User: The target is diacylglycerol kinase from Rhodobacterales.

Target sequence: MNHGSKHCVILNEGAGDQACLSARLDMLESTMSQHGLRADFRVLSGNKNVDPGTVAQEAVQDGYTELVAAGGDGTVAAVAGVAWRSGTSLGVLPMGTFNFFARSLGIPEEMGEAMTVLARGQTRQVELGLMNDLVFLNNASIGLYPAILEQREGIYDRWGRSRLAAYGSVPGVLLGRHRIMRLDIQSDGESHRRRTALAFVCNSAFQLRQYGIEAEDEIAAGKFALLTSRRGDRRDLLRAAWRLARGKPRKTEDFDLIFGREIVIDLGCDRCTTALDGEKREAEPTLRFTKAPGGLAVIVPEAGSDAA

Starting minibinder: MSELRRRAEEAVREVLREYGVDVDKIQIVIILRPSVSPSGKERLRVRVTVYRDGRPAGLRRSVELEEE

This is the structural model for those sequences.
Amino acid sequence: MNHGSKHCVILNEGAGDQACLSARLDMLESTMSQHGLRADFRVLSGNKNVDPGTVAQEAVQDGYTELVAAGGDGTVAAVAGVAWRSGTSLGVLPMGTFNFFARSLGIPEEMGEAMTVLARGQTRQVELGLMNDLVFLNNASIGLYPAILEQREGIYDRWGRSRLAAYGSVPGVLLGRHRIMRLDIQSDGESHRRRTALAFVCNSAFQLRQYGIEAEDEIAAGKFALLTSRRGDRRDLLRAAWRLARGKPRKTEDFDLIFGREIVIDLGCDRCTTALDGEKREAEPTLRFTKAPGGLAVIVPEAGSDAA
Amino acid sequence: MSELRRRAEEAVREVLREYGVDVDKIQIVIILRPSVSPSGKERLRVRVTVYRDGRPAGLRRSVELEEE
């Protein structure tokens, strides 16, 4: 049917800067050829791109055994979800602003180096998170964090994507009203209750380190980390949100931590906003967090854990 | 290959203009399948599918071009 190439590259034109599609494709084609790789390309183009997951599903149906997500964390998450469900392997060419998933796996952001990983790397089983039936790579957030993302999206529309522009959204969010949530939490059968404006379920030791939290052993043991803002006045909430916006959250002083392999959160309301890997979602009243069965084969650098 | 892709993209844009497609509402997937002829010349098969509401909208065009 299609089997001239092992790889199908799913390229999202809207990832990162406003670079010319032709120039990006030329660079990818040239770089892949230099590494001895052949690929077919599925390029999402136009004013409003189709869901990368739909394109990935069509590639799987066409018999590709390896999907390559070329884009930011949202594109990677959509393609990863399809790869997981279909049992295909995933390669990553990071082309977004933050690229948290690629960075957490040691995949370089420089394209030539990322291509070396695609050509010469090894497959590693990676545990993906599920919120109910939805895949996420790095984190799921509830409450204030989704509101911060909405402000960042407005800044992105106005000033383009940049890490500095993303940090500028926090003052606007802090001036708005925030809803205090009452959360009933089950973590591996243990009950907790929290009142908080800000909750995260994190699946990435790398991202937790960016929050100033060392949890490598817990994440390696297959646990999520649930962070909730400490109860207190608005001063504590503002402090914690400001540190998150700067990408430098400090220690558990800003957050309470709960670890669990399965975490169930009852929100107590029907209108809480959630986000998965920075993409807004409608919340259901109950959120169940589990690891995706079987994991996902991802192509990662050979020298990561074995360097020396 | 880039010259073949440029020619194919121009052909596709011409077709879209003829149908009066609203560029602001177009969701497009471009499928690129490079290959090599038996004589060693580069080939490129290009398919464009227009999507609406996340589904194919029935407008589909394909061209196959070979190095001159």

All structures and binding outcomes here are predicted from a modeled interface rather than measured.

What does Y51S do to the binder?

Expert: Y51, on the binder's second strand, rests against target V50 and E58 and hydrogen-bonds to the latter. Serine is expected to hurt badly, so the start remains the working design. The variant cannot be placed reliably on the target, probably because serine is too short to cover the surface the ring spans.

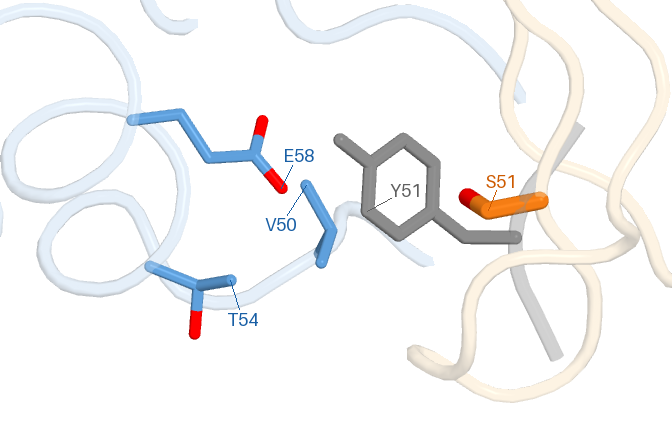
Y51S laid onto the earlier pose near target V50, T54 and E58, with the old side chain gray, the new one orange and target residues blue. Throughout, dashed lines are the polar contacts of just the one model drawn; the text counts only contacts that most of the models share.

User: What about L32F?

Expert: L32, on the binder's first strand, sits against target L25 and F41 and pairs its backbone with F41. The change is expected to hurt and is not kept. No dependable binding arrangement emerges, but a rigid ring may fit poorly where leucine tucks between the target's helix and strand.

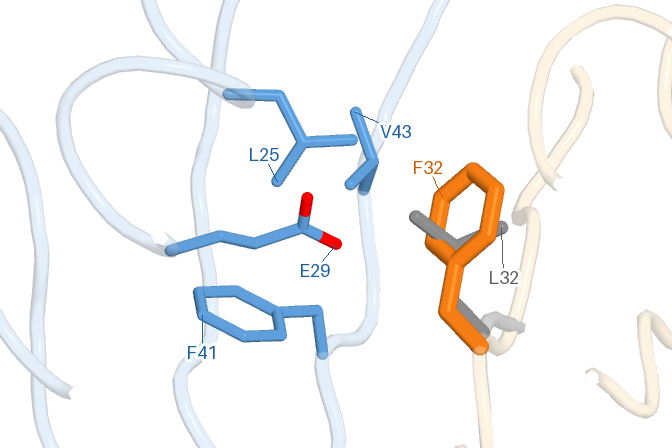
L32F beside target L25, E29, F41 and V43.

User: And I30V together with L32F?

Expert: Binder I30 pairs its backbone with target V43, while L32 meets target L25 and F41. This combination is also expected to hurt, and the start stays. Its placement is uncertain. Since L32F is unfavorable alone, valine's own effect is unclear, though it evidently offers no rescue.

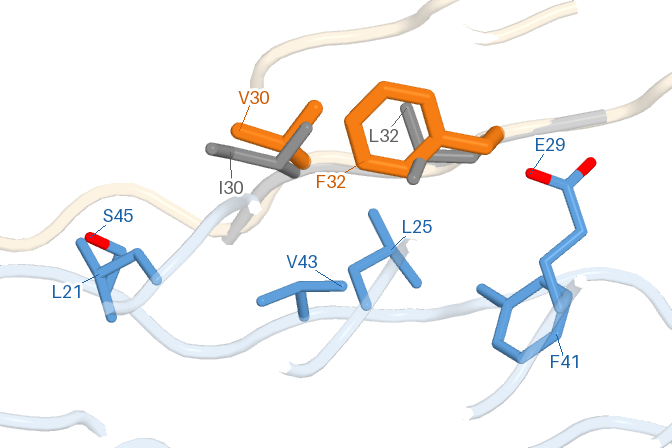
I30V and L32F with target L21, L25, F41 and V43.

User: How does I31Y fare?

Expert: I31, on the binder's first strand, leans on target R42. Tyrosine is expected to help, and I31Y enters the working design. It keeps the R42 contact and adds a hydrogen bond to target E58, suggesting that its length and hydroxyl let it reach a partner isoleucine cannot. Elsewhere, binder R5 gains packing against target D26, while the hydrogen bonds from binder R5 to target S22 and from binder D24 to target N47 disappear.

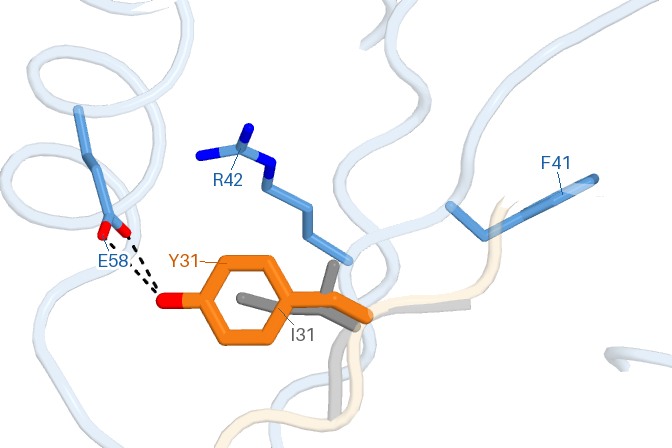
I31Y next to target F41, R42 and E58.

User: What happens with V12I and I30A?

Expert: V12, in the binder's helix, touches target A19, and I30 now lies against target L21 as well as pairing with V43. Together the changes are expected to hurt greatly, and both are dropped. There is no trustworthy model of this complex. Alanine may weaken the strand and its packing, or isoleucine may crowd the helix contact, but the two effects cannot be separated.

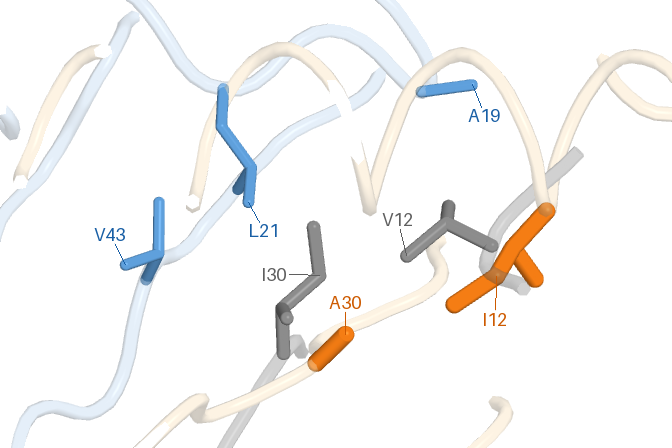
V12I and I30A laid onto the earlier pose, with target A19, L21 and V43.

User: What about R13W with R47M?

Expert: Binder R13 grazes target A19 from the helix, and R47, on the second strand, sits near the similarly charged target R42. The pair is expected to hurt, so both arginines stay. W13 settles against target Q18, M47 has no lasting contact, and binder E9 gains a hydrogen bond to target S22. These look like benefits, so the contacts do not explain the result.

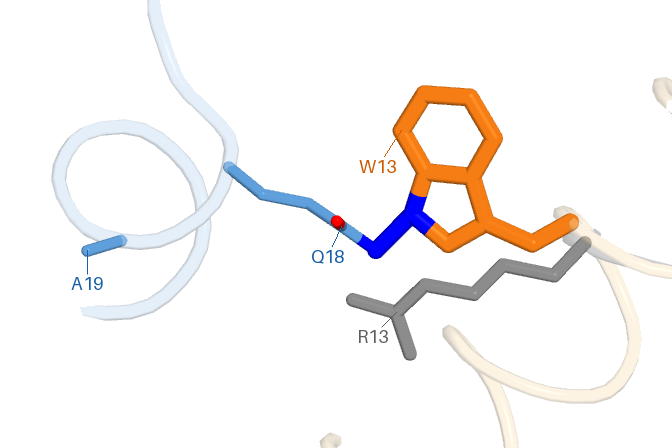
R13W near target Q18 and A19.

User: How about E9D and I30Q?

Expert: Binder E9, in the helix, touches target L21 and hydrogen-bonds to its backbone. Binder I30 also touches L21 and pairs with target V43. Predicted binding is about the same, and the working design is unchanged.

D9 hydrogen-bonds to target Q18 and S22, while Q30 keeps the backbone pairing but leaves L21. The binder also gains backbone hydrogen bonds to target N47 and packing with L44, but loses packing at S45 and V50. Gains and losses may cancel, and pairing through the backbone plausibly allows some freedom of side chain at position 30.

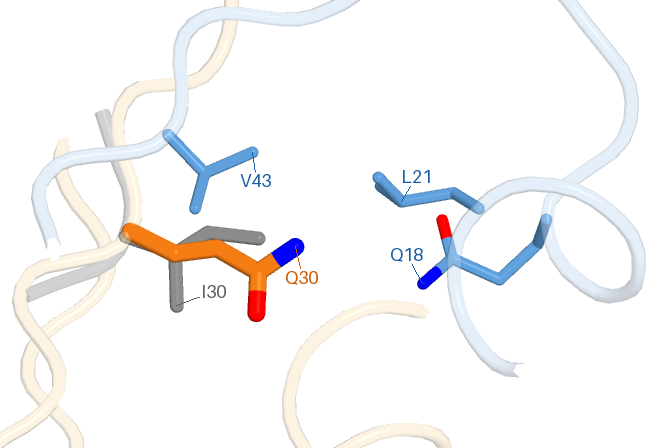
I30Q with target Q18, L21 and V43.

User: What do R5F and S35R do?

Expert: From the binder's helix, R5 contacts target L21 and D26, hydrogen-bonds to the backbone of L21 and S22, and forms a salt bridge with D26. Binder S35, on the first strand, only brushes target R38. These changes are expected to help a great deal, and both join the working design.

F5 lies across S22, L25, D26 and E29 of the target helix, and R35 forms a salt bridge with target D40. Binder S2, E9 and P34 add contacts with target D26, S22 and F41, respectively. Covering the helix with a flat, nonpolar ring and pairing opposite charges could both contribute, though neither change is tested alone.

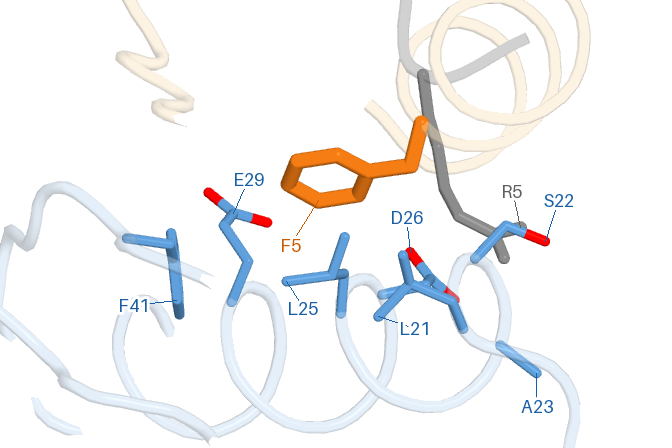
R5F among target S22, L25, D26 and E29.

User: And Q27E?

Expert: Q27, on the binder's first strand, lies along target loop residues K48, N49 and V50. Glutamate is expected to hurt severely, so glutamine stays. The variant finds no convincing position on the target. Although a nearby lysine might seem to welcome an acid, partly burying a charge against this loop may cost more than the attraction returns.

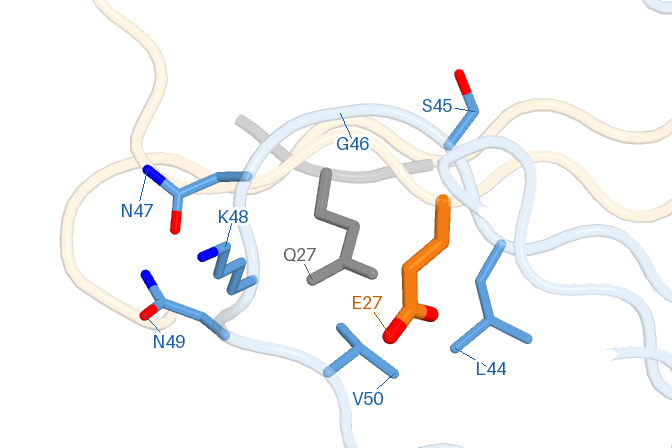
Q27E laid onto the earlier pose, beside the target stretch from L44 to V50.

User: What about R6Q with Y51M?

Expert: Binder R6 skims target S22 from the helix, and Y51 rests on target V50. This variant is expected to hurt substantially and is set aside. The binder shifts, and neither new residue holds a contact with the target. Given Y51S, losing the aromatic ring is a likely cause, although R6Q may contribute.

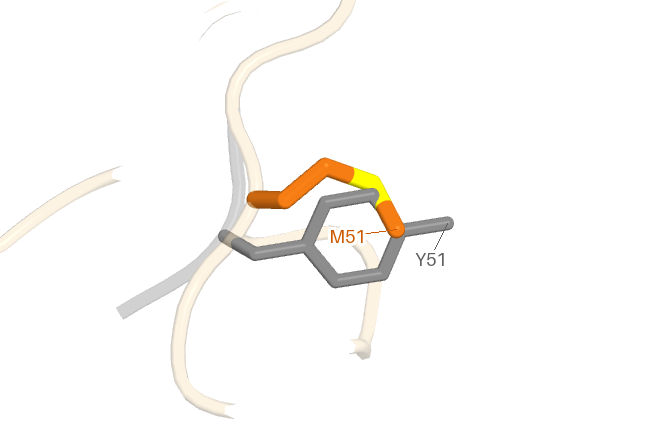
Y51M with the old binder laid onto the new pose and no target residue close enough to draw.

User: How does V29L fare?

Expert: V29, on the binder's first strand, nestles against target V50 and V55. Leucine is expected to hurt a lot, so valine is retained. L29 touches target R42, L44 and V55 but leaves V50, and binder P34 loses contact with target F41. Valine's compact, beta-branched shape suits a strand, and the longer leucine may push this one out of its best fit.

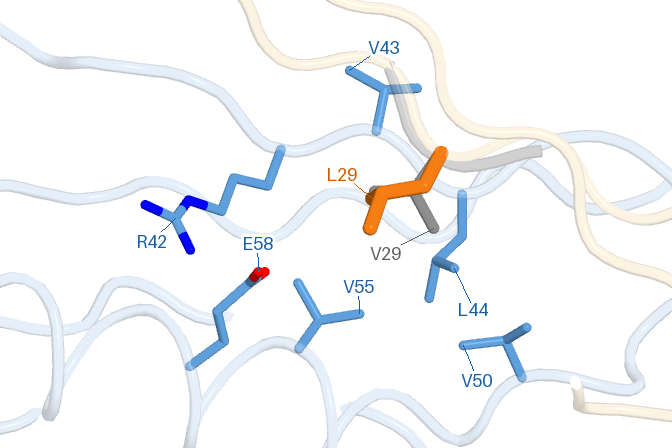
V29L amid target R42, L44, V50 and V55.

User: What happens with M1K and P34Y?

Expert: The binder's terminal M1 touches target E29, and P34, on the first strand, meets target F41. The pair is expected to hurt markedly, and neither is carried forward. K1 keeps the E29 contact and adds a salt bridge to it. Y34 leaves F41 for E29 and makes a backbone hydrogen bond to target D40. The new polar contacts may not repay the loss of proline's rigidity and nonpolar packing, but neither change is isolated.

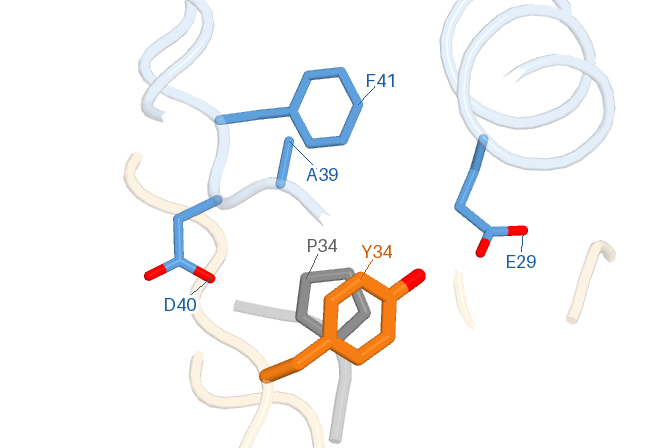
P34Y near target E29, A39, D40 and F41.

User: How about V23Y and I26H?

Expert: Both sit in a binder loop, where V23 has no persistent target contact and I26 just reaches target N47. The changes are expected to help, and the working design takes both. Y23 lightly brushes target G46, N47 and K48, H26 grazes K48, and binder V29 gains packing with target L44. Such faint contacts explain little, though the loop may now seat the adjoining strand better.

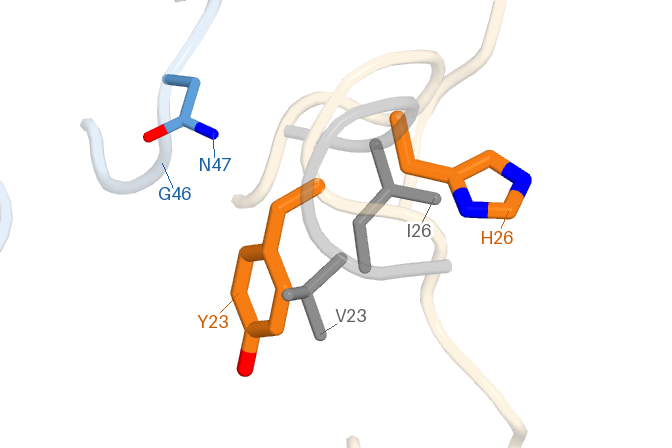
V23Y and I26H beside target G46 and N47.

User: What do F5Y and Y31F do?

Expert: Binder F5 covers target S22, L25, D26 and E29, while Y31 lies against target R42 and E58 and hydrogen-bonds to E58. Swapping the rings is expected to hurt, so the working design stands.

Y5 touches the same residues as F5, but F31 keeps only R42. Binder R47 loses its salt bridge to target E58, and binder D24 and V29 lose contacts with target N47 and L44. In return, binder Y51 hydrogen-bonds to E58 and R33 forms a salt bridge with target D40. Losing the hydroxyl at 31 is a plausible cause, consistent with I31Y, although adding one at 5 may also cost something.

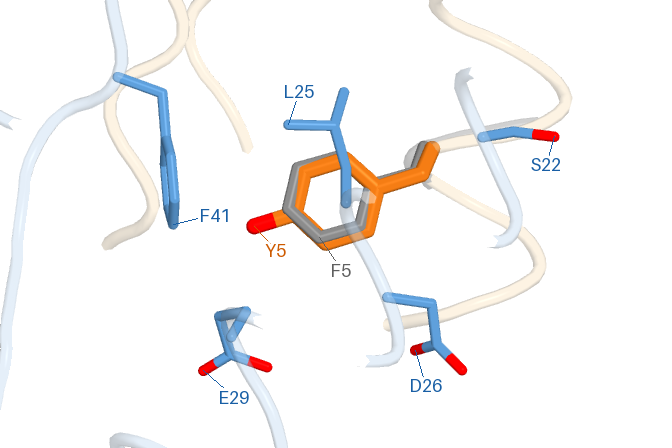
F5Y with target S22, L25, D26, E29 and F41.

User: Which design ranks highest, and what does this target want from a binder?

Expert: The best design carries R5F, V23Y, I26H, I31Y and S35R. It is predicted to bind far better than the start, with a confidently modeled interface.

Final sequence: MSELFRRAEEAVREVLREYGVDYDKHQIVIYLRPRVSPSGKERLRVRVTVYRDGRPAGLRRSVELEEE

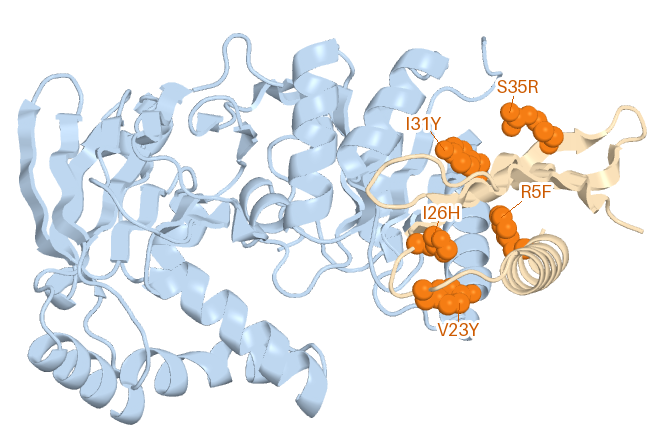
The whole final complex, with the target pale blue, the binder pale orange and side chains that differ from the start as orange spheres.

The predictions favor a binder strand whose positions 28, 30 and 32 pair through the backbone with target S45, V43 and F41. Along it, they prefer neutral Q27 against the target loop, compact V29 against target V50 and V55, Y31 reaching target E58, and nonpolar L32 and P34 around target F41.

Beyond that core, they favor aromatic F5 on the target helix together with positive R35 beside target D40, and the loop pair Y23 and H26, each supported only as a pair. They also favor keeping binder Y51, even though it is not among the final design's main contacts.

They argue against an acid at binder position 27, leucine at 29, phenylalanine at 32 and serine at 51. Alanine at 30, phenylalanine at 31 and tyrosine at 34 are suspect too, though each appears only alongside another change. An added salt bridge or hydrogen bond does not ensure better predicted binding when the strand's existing contacts are lost.